Antibody mutations against a bacterial KTSC domain-containing protein

The target is a KTSC domain-containing protein from bacteria: MEPYQNVNGNSGIAGYEIGDTCIEVEFADTGRVYCYSYKSAGRENVEEMKRLAAQGHGLNSFINRRVKYLYEK

The starting antibody Fv, with each chain numbered sequentially, is: VH: QVQLVESGGGVVRPGRSLRLSCAASGFTFSKFHMNWVRQAPGKGLEWVAYITYKLGRKYYRDSVKGRFTISRDDSKNTLYLQMNSLRTEDTAVYYCARGIDDRTVYSAAGLTMAVWGLGTTVTVSS VL: DIVMTQSPLSLSVTPGEPASISCRSSQSLLEEFGNTLLDWYLQKPGHSPQLLIYLVSNRASGVPDRFSGSGSGTEYTLKISRVEAEDVGVYYCMQSLKNPLTFGQGTKLEIK

Here is the predicted structure of the unmutated complex.
């Protein structure tokens, strides 16, 4: 799992891990991890999340806007 | 079969140190957040610390912060609690605990404690 | 810190009768993704704790269906529809919404 750079310093995301068809996202205040997959969140959303994660900003906003509840259950 | 076994407890004087170990078997240790929970004699359960899977972020109750260090060695399937500057109020049975299964680490139940060790007793007295 | 308050602290029940244990939290346990982070544990005499119920109402593996959990917001209840002798022990609620993780003070269940 890779640290999230959090370039704006105010994101609640601590880290992420990119898989072939998914992204795992760790949240900072408890260390909880949520998995967003092609199956649960759709390919387009997951690929955008991978891009935002590597960029280090905008991932939490994207999650809240587009995929908030679309994690693997 | 899934098992957690704590060791390293003992009787020590205030100000001394102990290192607890929790040996894990029967599951992929590296896939779980791990917890330490303690219980003073005749008292209730008290969470002490947890360490996250992968990033290894560490969280402590305030009364142990700066004195205790939780750590993990995934290659040895072992959780540790280094306890420095021990106080009489640290006297307790110490349990390690694991989540439900490797899929619930990806959910809100990632810190639910489904598997518990037998505990190891720490006594801090003069 | 989120304070967890259990009532009653002690409960004496005739075998075969229902039991109910309440847990109140000092703030809502609902987290931003829609889950309510309240678990129930049982510690039988001389044993380690065991998980009974997680996320308010989900029974852990191997837990009999006479155990059920309910609640929302700041109020939670564990119910045992028919108490059996093996149900004796101390019951704890726990929240995992915020650090520090906190337990209720425990409810001791005994058989009359």
């Amino acid at each position: 799992m890779e640290p999230y750079q959090n370039v704006n310093g105010n994101s609640g995301i601590a880290g992420y891990e990119i898989g072939d068809t998914c992204i795992e996202v760790e949240f900072a205040d408890t260390g909880r991890v949520y998995c967003y997959s092609y199956k649960s969140a759709g390919r387009e959303n997951v690929e955008e999340m991978k891009r935002l994660a590597a960029q280090g900003h905008g991932l939490n906003s994207f999650i809240n806007r587009r995929v908030k509840y679309l994690y693997e259950k | 079969q899934v098992q957690l076994v704590e060791s390293g407890g003992g009787v020590v004087r205030p100000g001394r140190s102990l290192r607890l170990s929790c040996a894990a078997s029967g599951f992929t240790f590296s896939k779980f957040h791990m917890n330490w929970v303690r219980q003073a004699p005749g008292k209730g359960l008290e969470w002490v610390a947890y360490i996250t899977y992968k990033l290894g972020r560490k969280y402590y109750r305030d009364s142990v912060k700066g004195r205790f260090t939780i750590s993990r060695d995934d290659s040895k399937n072992t959780l540790y609690l280094q306890m420095n500057s021990l106080r009489t109020e640290d006297t307790a049975v110490y349990y390690c605990a694991r989540g439900i299964d490797d899929r619930t680490v990806y959910s809100a139940a990632g810190l639910t404690m489904a598997v518990w060790g037998l505990g190891t007793t720490v006594t801090v007295s003069s | 810190d989120i304070v967890m308050t259990q009532s009653p602290l002690s409960l004496s029940v005739t075998p075969g009768e229902p039991a109910s244990i309440s847990c109140r939290s000092s703030q809502s346990l609902l987290e931003e993704f829609g889950n309510t982070l309240l678990d129930w544990y049982l510690q039988k005499p001389g044993h380690s704790p065991q998980l009974l119920i997680y996320l308010v109402s989900n029974r852990a593996s191997g837990v009999p269906d006479r155990f059920s959990g309910s609640g929302s917001g700041t109020e939670y209840t564990l119910k045992i529809s028919r108490v059996e002798a093996e149900d004796v022990g101390v019951y704890y609620c726990m929240q995992s919404l915020k650090n520090p993780l906190t337990f209720g003070q425990g409810t001791k269940l005994e058989i009359k």

All structures and effects on binding described here come from computational prediction, not from laboratory measurement.

1. Is the mutant combining heavy-chain Leu111Glu and light-chain Leu97Glu better than the starting antibody, worse, or tied? It is predicted to tie. Leu111 rests against target Thr30 and Arg32, whereas Glu111 finds no lasting partner. Light-chain Leu97 only grazes those residues, while Glu97 hydrogen-bonds to Arg32 through its backbone. Losses and gains may offset each other. The starting antibody remains the template, the best design so far, on which each mutant is built and against which it is judged.

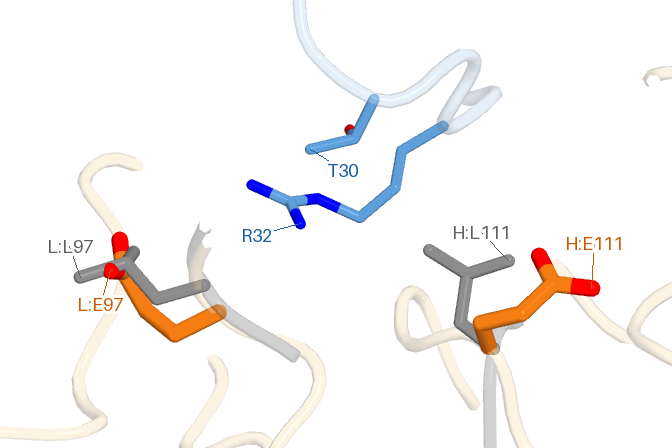
Light-chain Leu97Glu and heavy-chain Leu111Glu are shown with target Thr30 and Arg32, with old side chains gray, new ones orange and target residues blue. These views use one predicted model apiece and draw its polar contacts as dashes; the discussion ignores those that don't recur across predictions.

2. Would heavy-chain Leu111Asp disrupt binding to the target? Yes, binding is predicted to weaken. Leucine offers a nonpolar surface to target Thr30 and Arg32, but with aspartate the antibody cannot be placed reliably on the target. Glutamate is tolerated here alongside a second mutation, so charge alone may not be the cause, and aspartate's shorter reach could also matter. The template is unchanged.

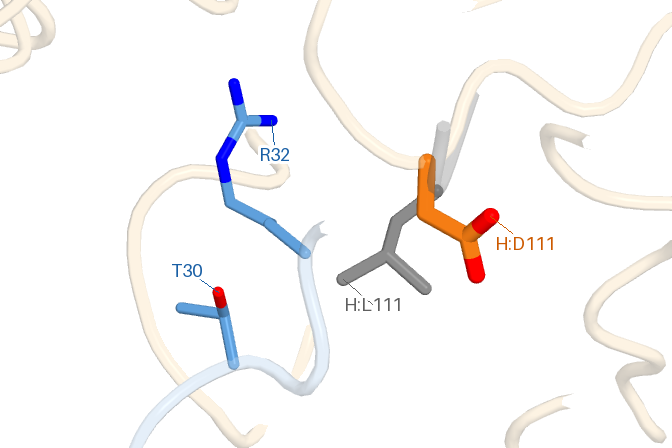
Heavy-chain Leu111Asp is shown with target Thr30 and Arg32.

3. Does heavy-chain Gly110Gln improve complementarity at the interface? Yes, predicted binding improves. Glycine has no side chain and makes no consistent contact here. Glutamine lies against target Arg32 and Val33 and hydrogen-bonds to the Val33 backbone, which suggests that it fills unused space while satisfying a polar group on the strand. Elsewhere, light-chain Leu37 meets target Arg32, and heavy-chain Tyr53 loses its hydrogen bond to target Glu24. This mutant becomes the template.

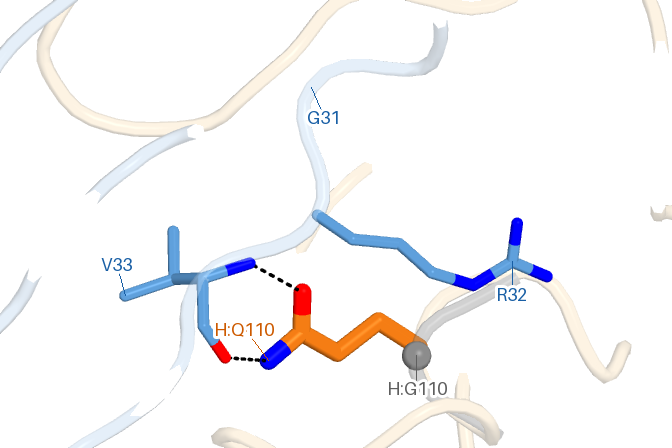
Heavy-chain Gly110Gln is shown with target Gly31, Arg32 and Val33.

4. How does heavy-chain Leu55Met alter the interaction with the target? It leaves the modelled interaction about as strong as before. Leucine sits against target Met1, Pro3, Ala14 and Glu26, and methionine keeps these neighbors while also reaching Gly15. The two hydrophobic side chains are similar in size and appear to cover this patch equally well. The template keeps leucine.

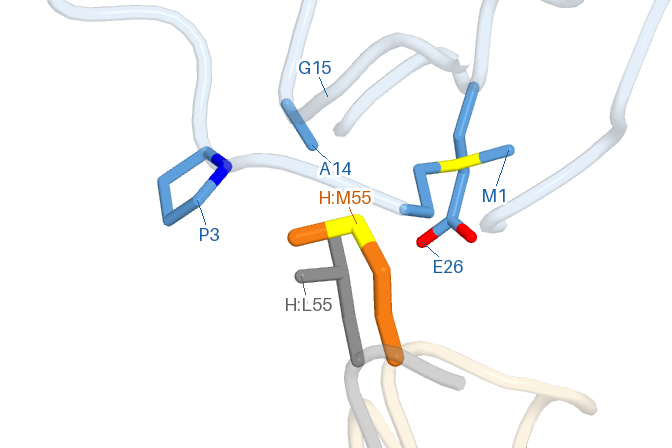
Heavy-chain Leu55Met is shown with target Met1, Pro3, Ala14, Gly15 and Glu26.

5. Does light-chain Phe33Glu come out better, worse or level? It comes out worse in the prediction. Phenylalanine nestles among target Phe27, Tyr34, Lys68 and Tyr71, and its backbone hydrogen-bonds to Tyr71. The glutamate mutant yields no trustworthy bound arrangement, so its contacts are unknown. A carboxylate is probably a poor substitute for a ring in these largely aromatic surroundings, even with a lysine nearby. Phenylalanine stays.

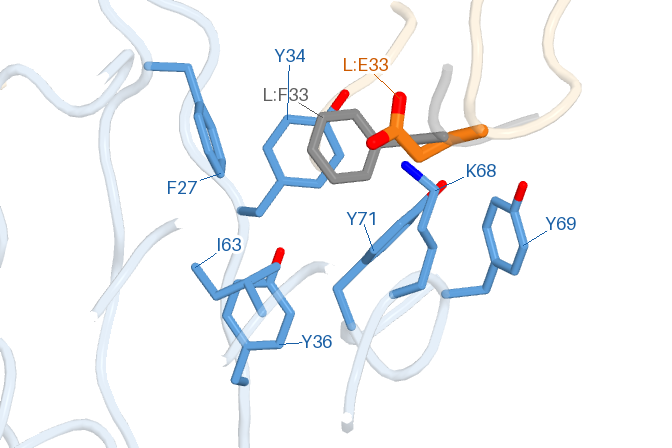
Light-chain Phe33Glu is shown with target residues including Phe27, Tyr34, Lys68 and Tyr71.

6. Would heavy-chain Thr52Leu disrupt binding? Yes, binding is expected to suffer. Threonine, in CDR-H2, fits against target Gly31, while the leucine mutant's position on the target is too uncertain to interpret. A target glycine allows a very close approach, so a larger side chain may crowd the site or disturb the antibody loop. The template keeps threonine.

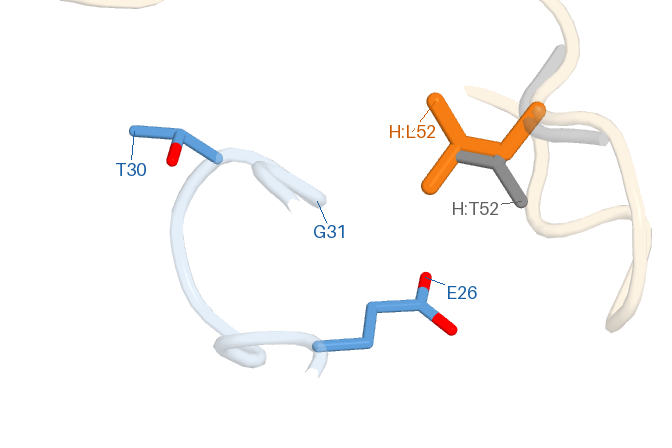
Heavy-chain Thr52Leu is shown with target Glu26, Thr30 and Gly31.

7. Does heavy-chain Tyr53Phe improve the fit to the target? No, computed binding is essentially unchanged. Either ring leans on target Val33. In this template the tyrosine has already lost its hydrogen bond to target Glu24, which may be why removing the hydroxyl costs so little. The mutation is not carried forward.

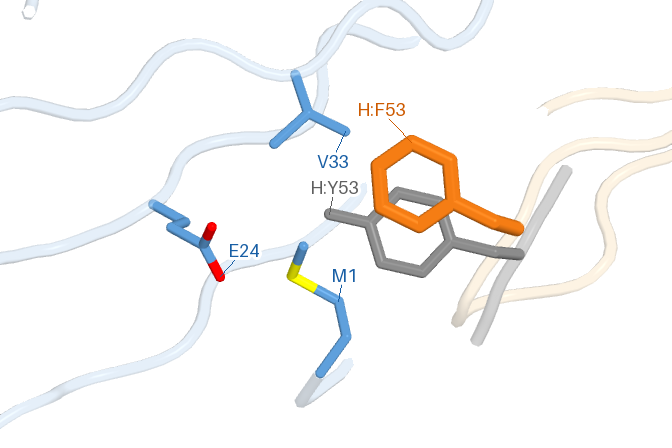
Heavy-chain Tyr53Phe is shown with target Met1, Glu24 and Val33.

8. What does light-chain Asn99Gly do to the interaction? Its predicted strength stays about the same. Asparagine hydrogen-bonds to the backbone of target Asp29, and glycine keeps no stable contact, although heavy-chain Leu111 gains one with target Thr30. The lost bond may be worth little, as is common when water can serve both partners instead. The template keeps asparagine.

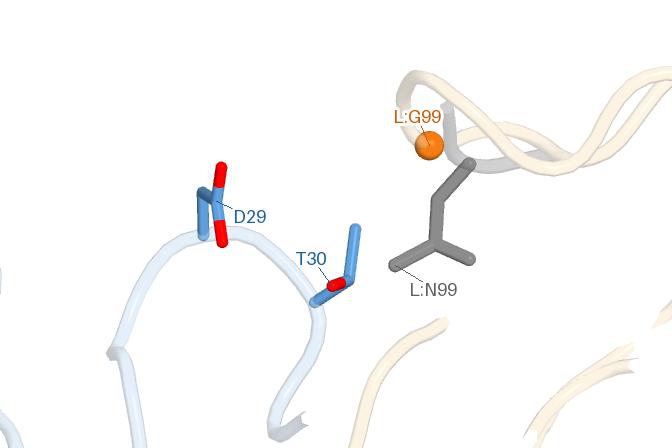
Light-chain Asn99Gly is shown with target Asp29 and Thr30.

9. Is light-chain Leu97Val better, worse or a tie? It is predicted to be better. Both residues merely brush target Thr30, and light-chain Leu37 loses its contact with target Arg32, so the contacts do not explain the gain. The smaller, beta-branched valine might suit the shape of CDR-L3. This mutant becomes the template, retaining heavy-chain Gln110.

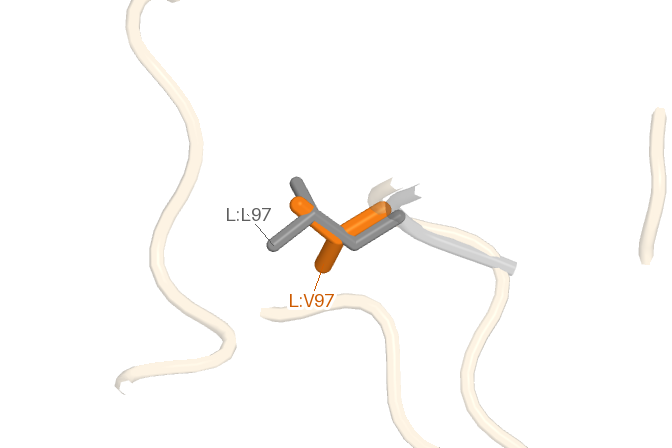
Light-chain Leu97Val is shown with no target residue close enough to be drawn.

10. Would heavy-chain Thr52Pro disrupt binding? Yes, predicted binding is far weaker. Threonine's contact with target Gly31 disappears, and proline forms nothing lasting in its place. In the heavy chain, His33 also loses its hydrogen bond to the Gly31 backbone, while Tyr53 and Lys54 part from target Val33 and Met1, respectively. New contacts elsewhere do not compensate. Proline restricts the backbone and lacks an amide hydrogen, so it plausibly distorts CDR-H2. Threonine stays.

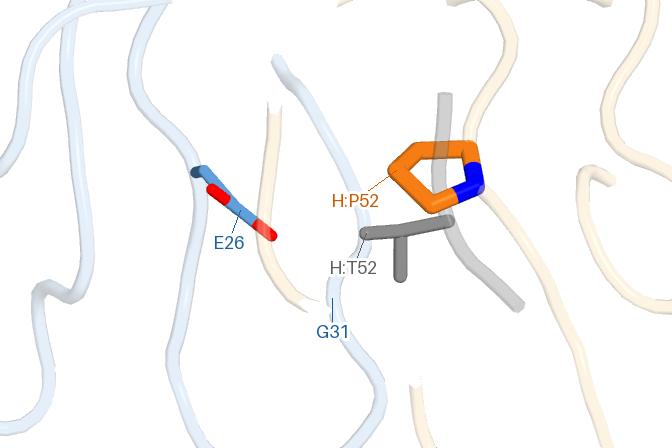
Heavy-chain Thr52Pro is shown with target Glu26 and Gly31.

11. Do heavy-chain Lys54Gly and Ala108Gly together improve complementarity? Yes, modelled binding improves greatly. Lys54 contacts target Met1 and forms salt bridges with Glu17 and Glu24, whereas Gly54 only skims Met1. At position 108, a hydrogen bond from the antibody backbone to target Arg32 gives way to a backbone-to-backbone bond with Val33. Heavy-chain Ser107 now bonds to the backbone of target Cys35, and heavy-chain Tyr53 reaches Met1 and regains its bond to Glu24, though some packing is lost, including that of heavy-chain Thr52. The small, flexible glycines may let the loops settle along the target's strands, but neither mutation can be credited alone. Both enter the template.

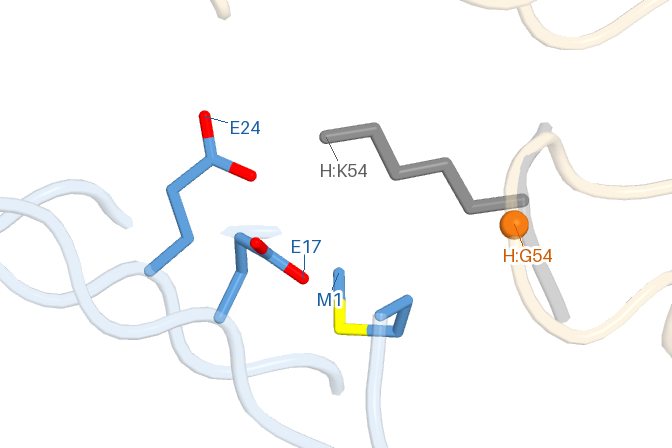
Heavy-chain Lys54Gly is shown with target Met1, Glu17 and Glu24.

12. How does light-chain Asn35Leu alter the interaction? The predicted interaction is enhanced. In the template, asparagine makes only glancing contact with target Tyr34 and Tyr71, while leucine settles against Tyr71. A nonpolar side chain probably suits that ring better than a loosely engaged amide. In addition, heavy-chain Tyr106 meets target Glu72, and light-chain Glu31 forms a salt bridge with target Arg32. Leu35 joins the template.

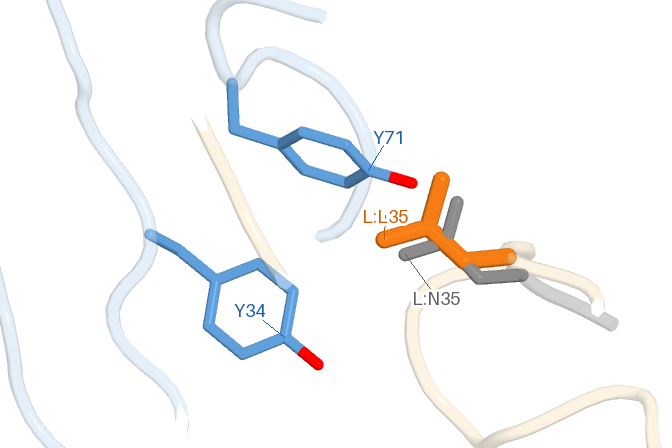
Light-chain Asn35Leu is shown with target Tyr34 and Tyr71.

13. Does light-chain Glu32Phe rank above, below or level with the template? It is predicted to be about level. Glutamate forms a salt bridge with target Lys68 but lies near the negative charge of target Asp29. Phenylalanine removes both the attraction and the repulsion, resting instead against target Asn64 and Lys68. The exchange appears to be roughly even, and the template keeps glutamate.

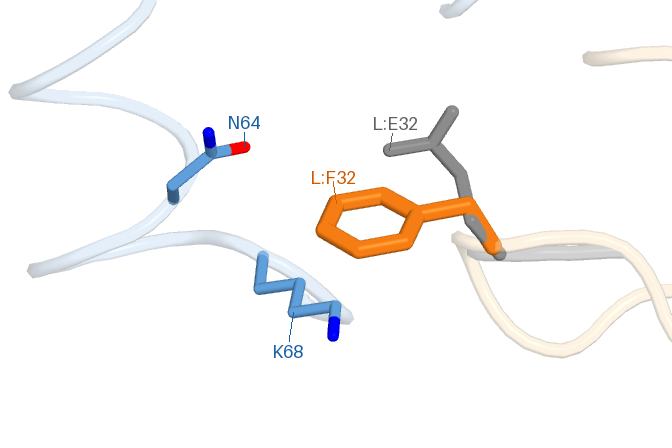
Light-chain Glu32Phe is shown with target Asn64 and Lys68.

14. Would heavy-chain Arg57Lys disrupt binding? No, computed binding looks undisturbed. Arginine lies across target Ala14 and Ala28, while lysine keeps only the Ala14 contact. Both are long and positively charged, and neither forms a salt bridge with the target, so arginine's guanidinium group seems dispensable. The template is unchanged.

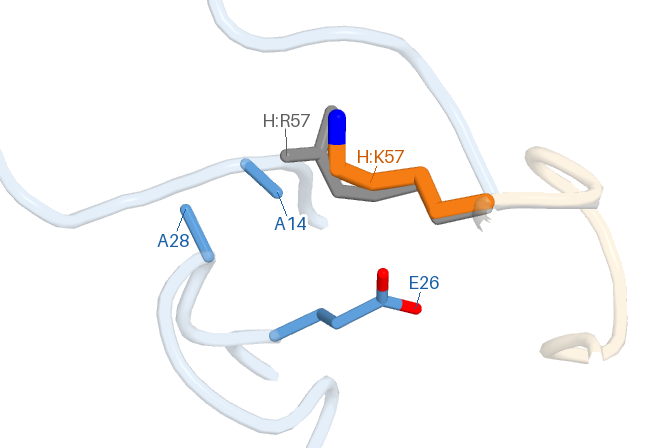
Heavy-chain Arg57Lys is shown with target Ala14, Glu26 and Ala28.

15. Do heavy-chain Gln110Trp and Leu111Tyr together improve the fit? No, predicted binding worsens sharply. Trp110 preserves glutamine's contacts with target Arg32 and Val33 and adds Tyr34. Tyr111 presses against target Thr30, which leucine hardly reaches, and hydrogen-bonds to its backbone. However, heavy-chain Ser107 loses its contact with Tyr34 and its bond to target Cys35, and heavy-chain Gly108 loses its backbone bond to Val33. The added bulk may pry CDR-H3 off the strand, although the share of each mutation is unknown. Neither is kept.

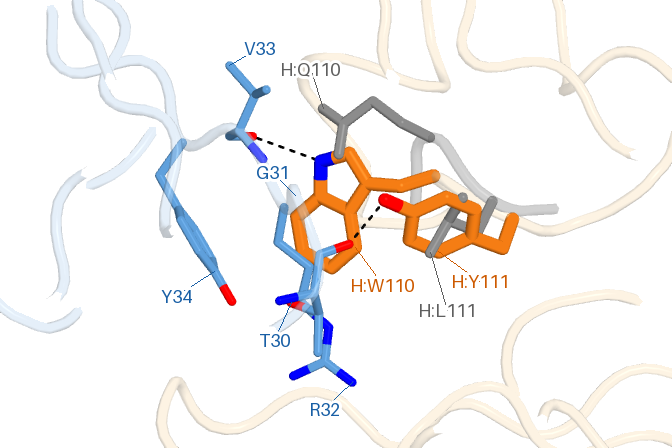
Heavy-chain Gln110Trp and Leu111Tyr are shown with target Thr30, Gly31, Arg32, Val33 and Tyr34.

16. How does heavy-chain Gly108Ser affect the interaction? The modelled interaction is diminished. Glycine pairs backbone to backbone with target Val33. Serine still hydrogen-bonds to that backbone and also touches target Tyr34, but neighboring heavy-chain Ser107 loses its hold on target Tyr34, Cys35 and Tyr71. Even a small side chain here seems to displace its neighbor. The template keeps glycine.

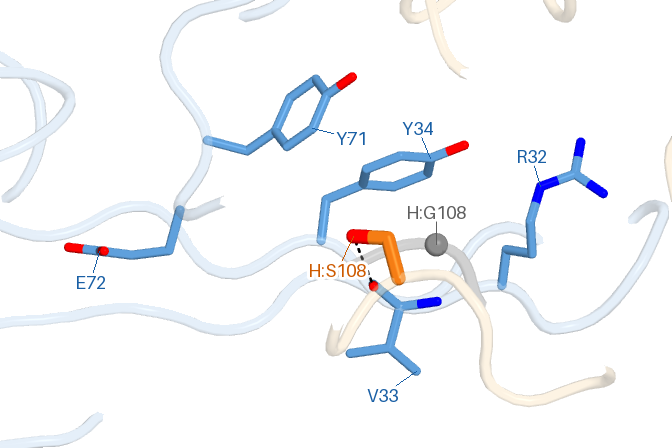
Heavy-chain Gly108Ser is shown with target Arg32, Val33, Tyr34, Tyr71 and Glu72.

The best design overall is mutant 12, which is predicted to bind far better than the starting antibody. It carries heavy-chain Lys54Gly, Ala108Gly and Gly110Gln with light-chain Asn35Leu and Leu97Val, and its interface is modelled with confidence.

Its sequence is: VH: QVQLVESGGGVVRPGRSLRLSCAASGFTFSKFHMNWVRQAPGKGLEWVAYITYGLGRKYYRDSVKGRFTISRDDSKNTLYLQMNSLRTEDTAVYYCARGIDDRTVYSGAQLTMAVWGLGTTVTVSS VL: DIVMTQSPLSLSVTPGEPASISCRSSQSLLEEFGLTLLDWYLQKPGHSPQLLIYLVSNRASGVPDRFSGSGSGTEYTLKISRVEAEDVGVYYCMQSVKNPLTFGQGTKLEIK

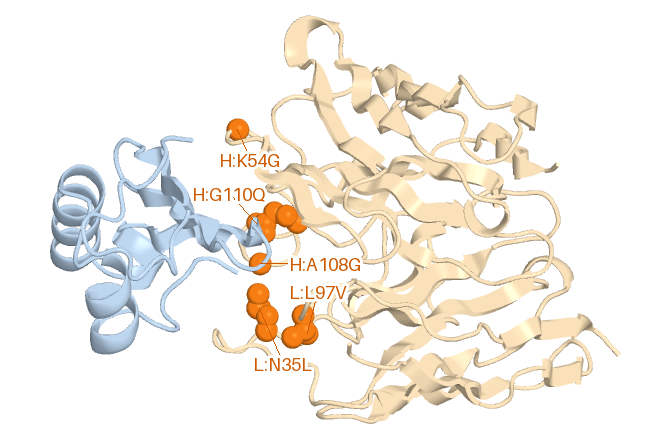
The whole final complex is shown with the target in pale blue, the antibody in pale orange and the side chains that differ from the start as orange spheres.

The predictions favor a binder whose CDR-H3 lies close along the target strand from Arg32 to Cys35 and hydrogen-bonds to its backbone. Heavy-chain Ser107, Gly108 and Gln110 do this work, with glycine preferred over serine at 108 and glutamine over glycine at 110. The adjoining target stretch from Ala28 to Gly31 offers more backbone partners, which heavy-chain His33, Tyr50 and Tyr59 take up, though these positions are not varied here.

The target's aromatic patch of Phe27, Tyr34 and Tyr71 favors nonpolar partners, namely a ring at light-chain 33 and leucine at light-chain 35. Nearby, target Arg32 pairs with light-chain Glu31 and the backbone of light-chain Ser96 and Val97, where valine is preferred to leucine. The patch around target Met1, Pro3 and Ala14 accepts leucine or methionine at heavy-chain 55, and the salt bridges of heavy-chain Lys54 can be given up, at least when glycine is placed at both 54 and 108.

The predictions argue against glutamate at light-chain 33, aspartate at heavy-chain 111, leucine or proline in place of the compact heavy-chain Thr52, and large aromatic residues at heavy-chain 110 and 111 together. Extra side-chain contact is disfavored when it comes at the cost of the hydrogen bonds between CDR-H3 and the target's backbone.